Mutating a nanobody against an NTF2 fold immunity protein

Our target is an NTF2 fold immunity protein domain-containing protein from Pseudomonadota.

The target sequence: MFAKDVFICFMNEMYEWESYAIDIGLVDNIEKHRKIVKNIFNKYCTSKDRKRGKPNILSASAISNYDLSTQPIYNIEDKDKKLIIYTKQTNKAENNFRYTLILRNGKWLIDKKEISYDDGENWEKSIL

The starting nanobody, numbered sequentially along its chain: QVQLQESGGGLVQAGGSLRLSCAASGRTDFRFPSGWFRQAPGKEREFVAAIYSSVDSTNYADSVKGRFTISRDNAKNTVYLQMNSLKPEDTAVYYCAARALNPNGLYYVYWGQGTQVTVSS

This is the structural model for those sequences.
């Protein structure tokens, strides 16, 4: 599976999970949701401890953070065993995101997400 | 653009069954999540069922739980609604709907034209 496909699959599955969580309620079914999100992260993400993010701390928004139509890919940087995917929001904020994927044991995995509020000049950690 | 086409509506006696189909065509990369809604004469459109295939989950309105089953055939880009133990109050136009990537949130933006279901006493 190519790195771009891993990213798209992750975003689509998280989008569908977020839709479900909004429809049935996140808090009332928190452990069911944690299991679903943990399974998605195990498929597509590196196994690092994300203490302040998913799957440890869950959140769901009606304005999805995983909707590629509202933050399309505009650039991809290929750096051997590392690939960086850039997206940009189409809303008034126009925030930029970049996702770092790494090749590990023949599998592309999402390692981190970063945000830029100044059109790519400065980057900060963001929750995946 | 995603295009949705319902079929399988008709007239059925109370206690009977129908299966609705919703075929999707066009830009199928916007196909999830999908659902069914219905509108009876003089009433607001109401939610019936939704399917979230990649996370193996479904949601049903209380009025149809245990009687209706939503399913999907991804190879055919088709969503089904199996309706059992039909009641006269199930009489409505049934609409297939799909969410798409949408800057205004997680709303159903694609809708079929509807198929009539009539349940007689």
């Amino acid at each position: 599976m190519f790195a771009k496909d891993v990213f798209i699959c992750f975003m689509n599955e998280m989008y569908e999970w977020e839709s479900y969580a909004i429809d049935i309620g996140l808090v009332d079914n928190i452990e069911k949701h944690r299991k679903i999100v943990k399974n998605i992260f195990n498929k597509y993400c590196t196994s690092k401890d994300r203490k302040r993010g998913k799957p440890n701390i869950l959140s769901a928004s009606a304005i999805s953070n995983y909707d590629l139509s509202t933050q399309p890919i505009y650039n991809i940087e290929d750096k051997d065993k590392k690939l960086i995917i850039y997206t940009k929001q189409t809303n008034k904020a126009e925030n930029n995101f970049r996702y770092t994927l790494i090749l590990r044991n023949g599998k592309w995995l999402i390692d981190k997400k970063e945000i830029s509020y100044d059109d790519g000049e400065n980057w900060e950690k963001s929750i995946l | 653009q995603v295009q949705l086409q319902e079929s399988g509506g008709g007239l059925v006696q109370a206690g009977g069954s129908l299966r609705l189909s919703c075929a999707a065509s066009g830009r199928t990369d916007f196909r999830f999540p999908s659902g069914w809604f219905r509108q009876a004469p003089g009433k607001e459109r109401e939610f019936v069922a939704a399917i979230y295939s990649s996370v193996d989950s479904t949601n049903y309105a209380d009025s149809v739980k245990g009687r209706f089953t939503i399913s999907r055939d991804n190879a055919k880009n088709t969503v089904y609604l199996q309706m059992n133990s039909l009641k006269p109050e199930d009489t409505a136009v049934y609409y297939c709907a799909a969410r798409a990537l949408n800057p205004n949130g997680l709303y159903y933006v694609y809708w079929g034209q509807g198929t009539q279901v009539t349940v007689s006493s």

Nobody has measured binding here; every structure and outcome is a computed prediction.

We begin with Pro103Val in the binder's CDR3, which is predicted to leave binding as is. The proline rests against the target's Thr70, while valine finds no lasting partner, so that contact seems to count for little. We keep the starting design.

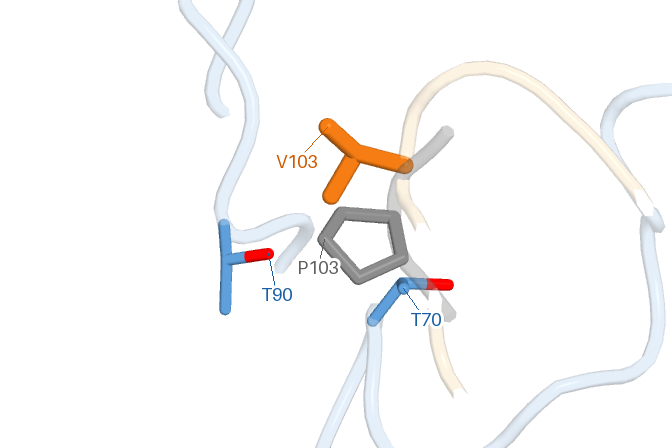
Pro103Val near target Thr70 and Thr90, with the old side chain gray, the new one orange and target residues blue. Here and below, any dashes link polar atoms that lie close in one sampled model; some don't hold up in repeat predictions, and the text doesn't count them.

Once Gly105Arg is introduced in CDR3, the nanobody becomes a weaker predicted binder. Glycine only grazes the target's Ala62, and the arginine variant cannot be placed reliably. Perhaps a long side chain lacks room here.

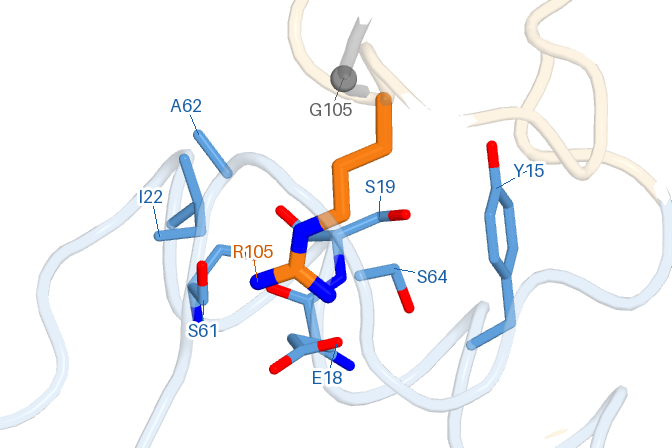
Gly105Arg laid onto the earlier pose, with target Tyr15, Glu18 and Ala62.

For predicted binding, Asn102Arg in the same loop is harmful. The asparagine has backbone hydrogen bonds with the target's Asp67 and Ser69. Arginine might seem a good match for an aspartate, but the modelled complex becomes uncertain.

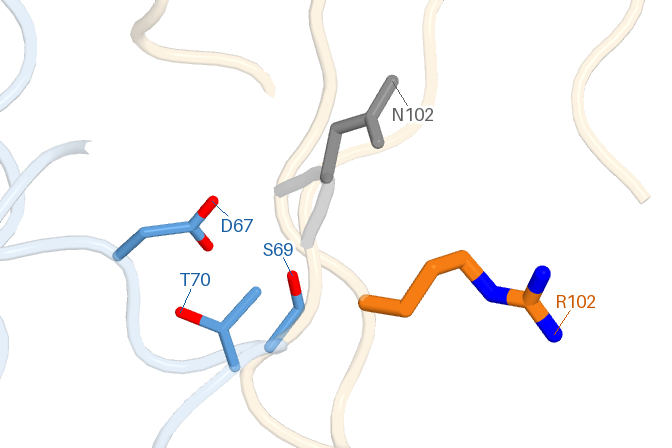
Asn102Arg laid onto the earlier pose, with target Asp67, Ser69 and Thr70.

Leu106Asp, also in CDR3, is predicted to weaken binding. Leucine lies against the target's Ile22 and Ala62, and with aspartate no dependable arrangement emerges. Burying a charge beside those nonpolar residues is plausibly costly.

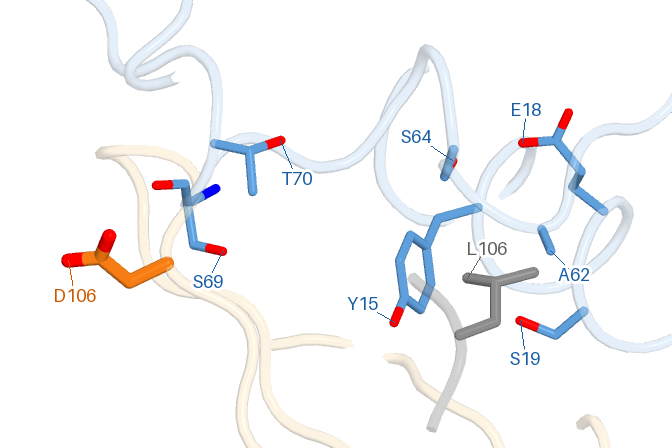
Leu106Asp laid onto the earlier pose, with target Glu18, Ser19 and Ala62.

With Gly105Glu, we get a weaker binder in the prediction. Glycine's light touch on target Ala62 again gives way to an unsettled complex. Since both charges fare poorly, glycine's size or backbone freedom may be what matters.

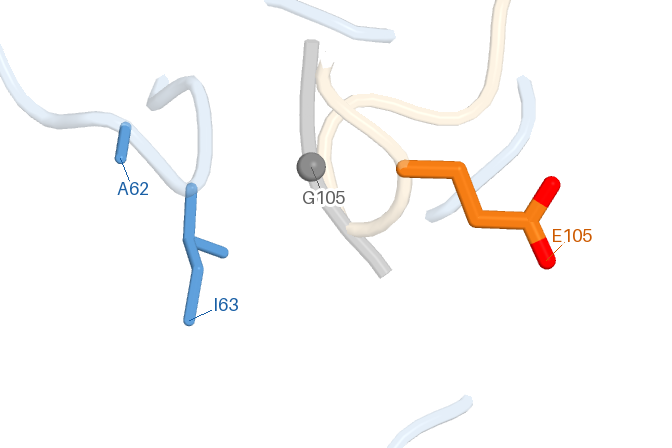
Gly105Glu with target Ala62 and Ile63.

The next step pairs Tyr52Arg/Gly105Leu, and it harms predicted binding. The binder's Tyr52, in CDR2, lies along the target's helical Glu16, Ser19, Tyr20 and Asp23, and hydrogen bonds to that aspartate. The variant has no trustworthy placement, and because the glycine changes too, we cannot divide the blame.

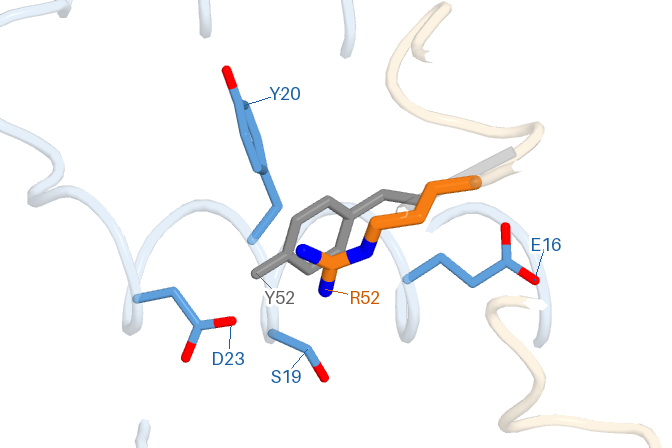
Tyr52Arg with target Glu16, Ser19, Tyr20 and Asp23.

Asn102Lys weakens modelled binding. As with arginine, the complex is too uncertain to tell what becomes of the backbone bonds to target Asp67 and Ser69. A long, positive side chain appears ill suited here.

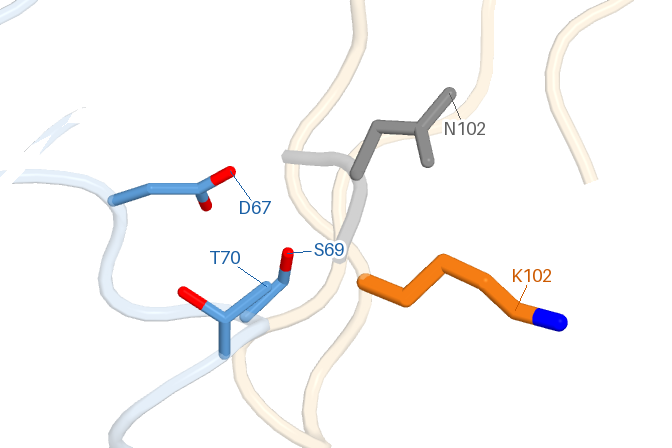
Asn102Lys laid onto the earlier pose, with target Asp67, Ser69 and Thr70.

Once Tyr52His is introduced, the nanobody is expected to bind more weakly, and its position is in doubt. The smaller ring probably cannot both cover the target helix and reach Asp23 as tyrosine does. The starting sequence is still the best design so far.

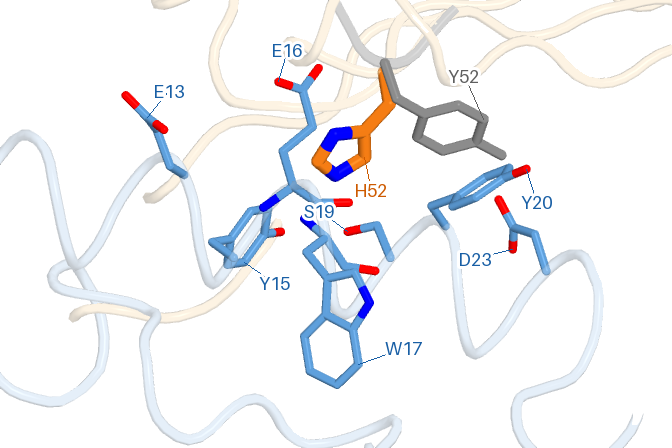
Tyr52His laid onto the earlier pose, with target Glu16, Tyr20 and Asp23.

For predicted binding, Leu106His is beneficial. Leucine offers only packing against target Ile22 and Ala62. Histidine nestles among the target's Tyr15, Glu18, Ser19, Ala62 and Ser64, and hydrogen bonds to Glu18, Ser19 and the backbone of Ser61, while its own backbone pairs with that of Ala62.

This site between helix and loop apparently rewards a ring that can both donate and accept hydrogen bonds. The nearby Glu18 also suggests why aspartate, though polar, does poorly. We carry His106 forward.

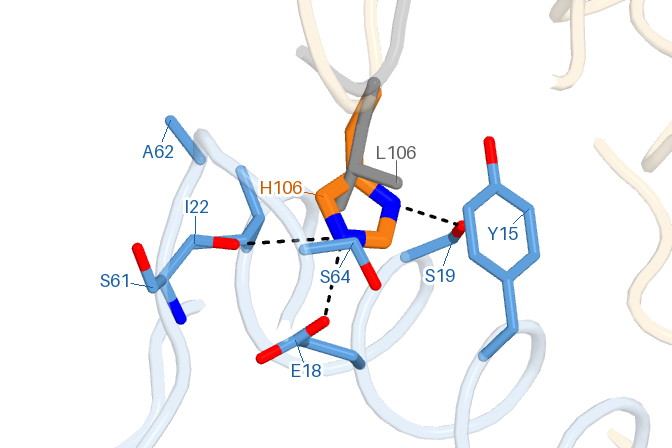
Leu106His with target Tyr15, Glu18, Ser19, Ser61 and Ala62.

On that background, Arg31His/Leu101Arg leaves predicted binding about as is. In CDR1, position 31 gives up a hydrogen bond to target Asn12 and leans on Tyr15 instead. In CDR3, Arg101 picks up a bond to Asn12 while keeping leucine's contacts with target Tyr15, Asp67 and Ser69. It looks like an even trade, and we keep neither mutation.

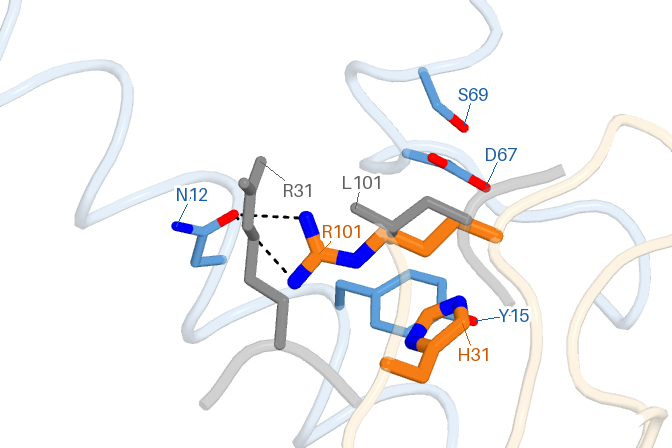
Arg31His/Leu101Arg with target Asn12, Tyr15, Asp67 and Ser69.

With Arg31Gln, the nanobody becomes neither a tighter nor a weaker predicted binder. Glutamine loses touch with target Asn12, and the binder's Leu101 loses its backbone bond to Ser69. Both contacts seem dispensable, and Arg31 stays.

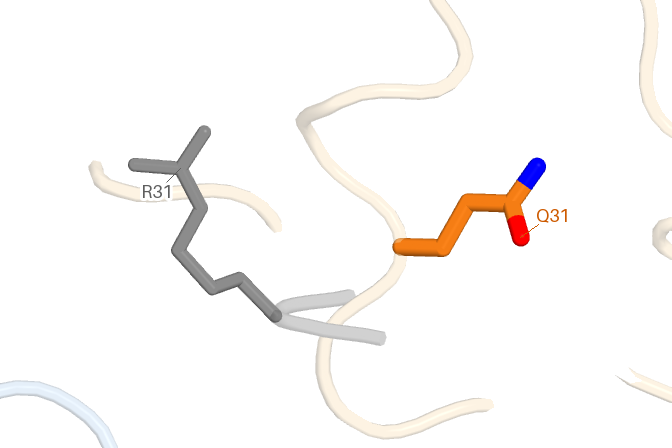
Arg31Gln, with the old binder laid onto the new pose and no target residue near enough to draw.

For predicted binding, Asn102Asp/His106Leu is severely harmful. Restoring leucine removes histidine's side-chain hydrogen bonds, aspartate brings a negative charge to a position that contacts target Asp67, and no reliable complex results. Either change could contribute.

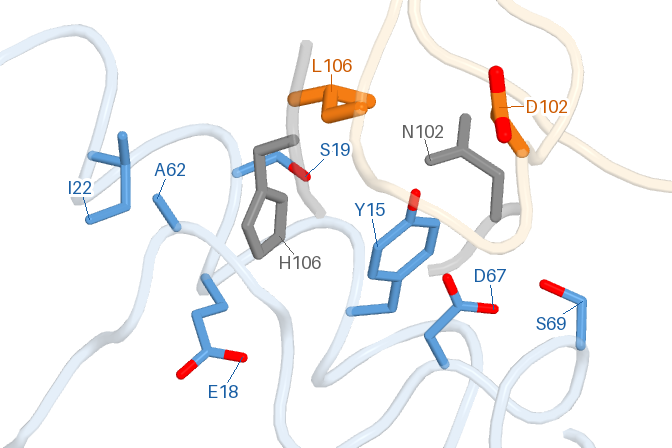
Asn102Asp/His106Leu with target Glu18, Ser19, Ala62, Asp67 and Ser69.

Val55Ile/Leu101Tyr is predicted to strengthen binding. In CDR2, isoleucine keeps valine's contacts with target Trp17 and Ile36 and also reaches Tyr20, so its extra carbon may fill this hydrophobic patch better. The binder's Tyr101 stays against target Tyr15 and Asp67 and adds a hydrogen bond to Asn12, which leucine's side chain cannot make.

The backbone bond from position 101 to target Ser69 goes, as does the packing of binder Pro103 against Thr70. We cannot say which mutation earns the gain, and both join the best design so far.

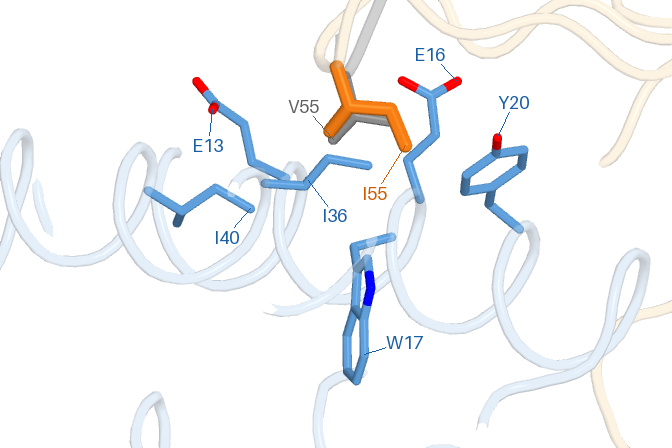
Val55Ile with target Trp17, Tyr20 and Ile36.

Once Pro33Thr is introduced in CDR1, the nanobody becomes a tighter predicted binder. The proline, which touches target Tyr15 in the starting design, has no consistent contact by now. Threonine hydrogen bonds to target Glu16 through both side chain and backbone. It brings a hydroxyl and a backbone NH, both absent from proline, which likely explains the gain. The binder's His106 loses contact with Ser64, but Thr33 goes forward.

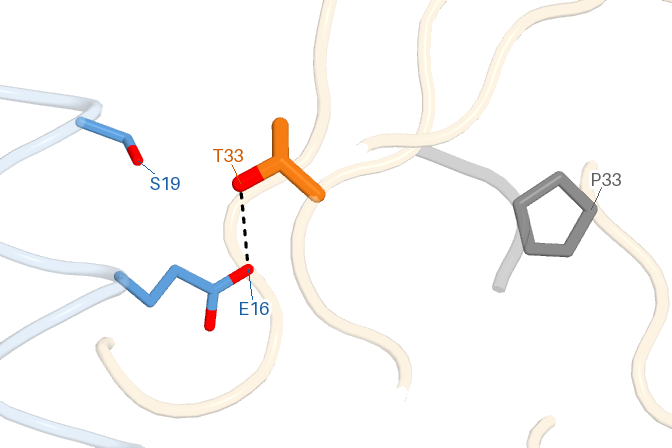
Pro33Thr with target Glu16 and Ser19, the old binder laid onto the new pose.

For modelled binding, Ser57Ala/Asn102Asp is very harmful. In CDR2, alanine sits against target Tyr20 just as serine does, but Asp102 loses the backbone bond to target Asp67, and the nanobody shifts. Its Arg99 loses a salt bridge to Asp23, and both Arg99 and Tyr52 part from Ser19. New contacts with target Asn12 and Leu68 do not compensate. Repulsion between Asp102 and Asp67 is a reasonable suspect, though this step does not isolate it.

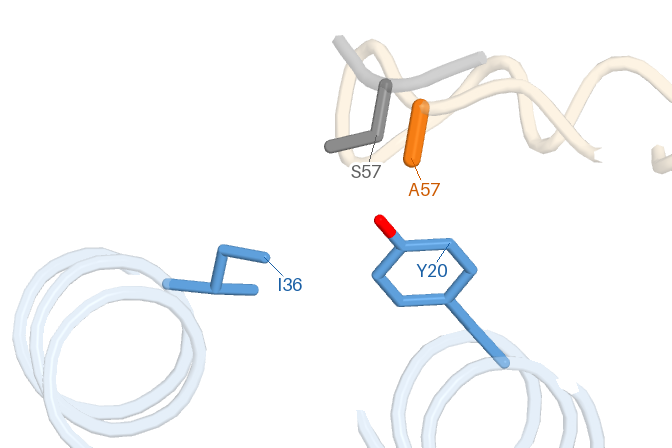
Ser57Ala with target Tyr20 and Ile36.

Phe32Arg/Pro103Val weakens predicted binding. Both positions only brush the target before and after, so their own contacts explain little. Elsewhere, the binder's Tyr101 comes off Tyr15 and Asp67, and its Asn102 loses the bond to Asp67, while backbone bonds appear from Tyr101 to target Ser69 and from Gly105 to target Tyr15. The cost may lie in this rearrangement of CDR3.

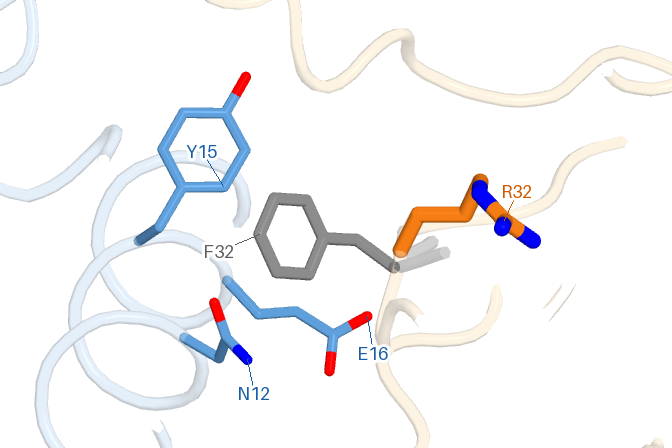
Phe32Arg with target Asn12, Tyr15 and Glu16.

With Asn102Asp/Asn104Gly, the nanobody is expected to be a weaker binder. Position 102 trades its backbone bond to target Asp67 for glancing contacts, position 104 remains marginal, and the binder's Thr33 loses its backbone bond to Glu16. Charge repulsion could be responsible, as could a floppier loop.

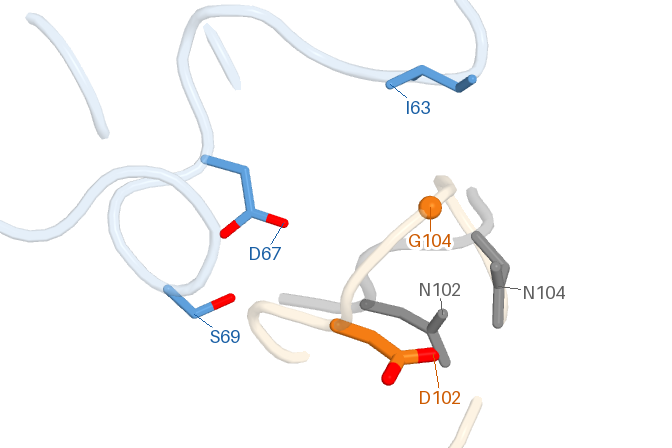
Asn102Asp/Asn104Gly with target Ile63, Asp67 and Ser69.

The best design overall carries Pro33Thr/Val55Ile/Leu101Tyr/Leu106His. Its interface is modelled with confidence, and it is predicted to bind far better than the start.

Its sequence: QVQLQESGGGLVQAGGSLRLSCAASGRTDFRFTSGWFRQAPGKEREFVAAIYSSIDSTNYADSVKGRFTISRDNAKNTVYLQMNSLKPEDTAVYYCAARAYNPNGHYYVYWGQGTQVTVSS

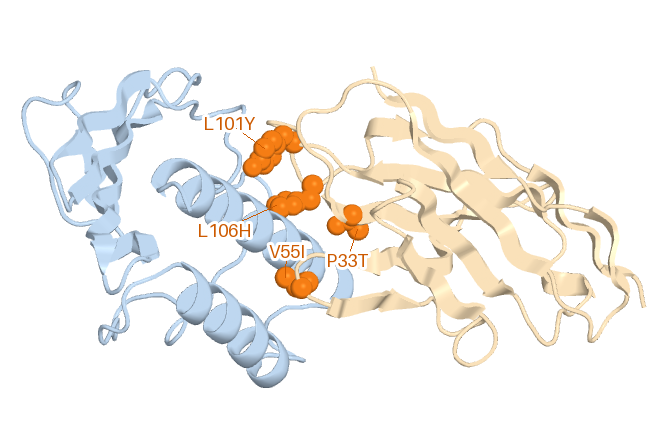
The final complex, with the target pale blue, the binder pale orange and the mutated side chains as orange spheres.

So what does this target want? Along its acidic helix, the predictions favor well-placed hydrogen bonding groups: histidine at binder position 106 for Glu18 and Ser19, threonine at 33 for Glu16, and tyrosine at 52 for Asp23. The binder's Ser53 and Ser54 also bond to Glu16, and its Arg99 pairs with Asp23, though these go untested. Taken together, isoleucine at 55, on the target's hydrophobic Trp17, Tyr20 and Ile36, and tyrosine at 101, by its Asn12 and Tyr15, are favored too.

The predictions also favor keeping the binder's Asn102 and Gly105. They argue against either charge at 102, bulky side chains at 105, aspartate at 106 and replacing Tyr52, with the caution that aspartate at 102 only ever appears alongside another mutation.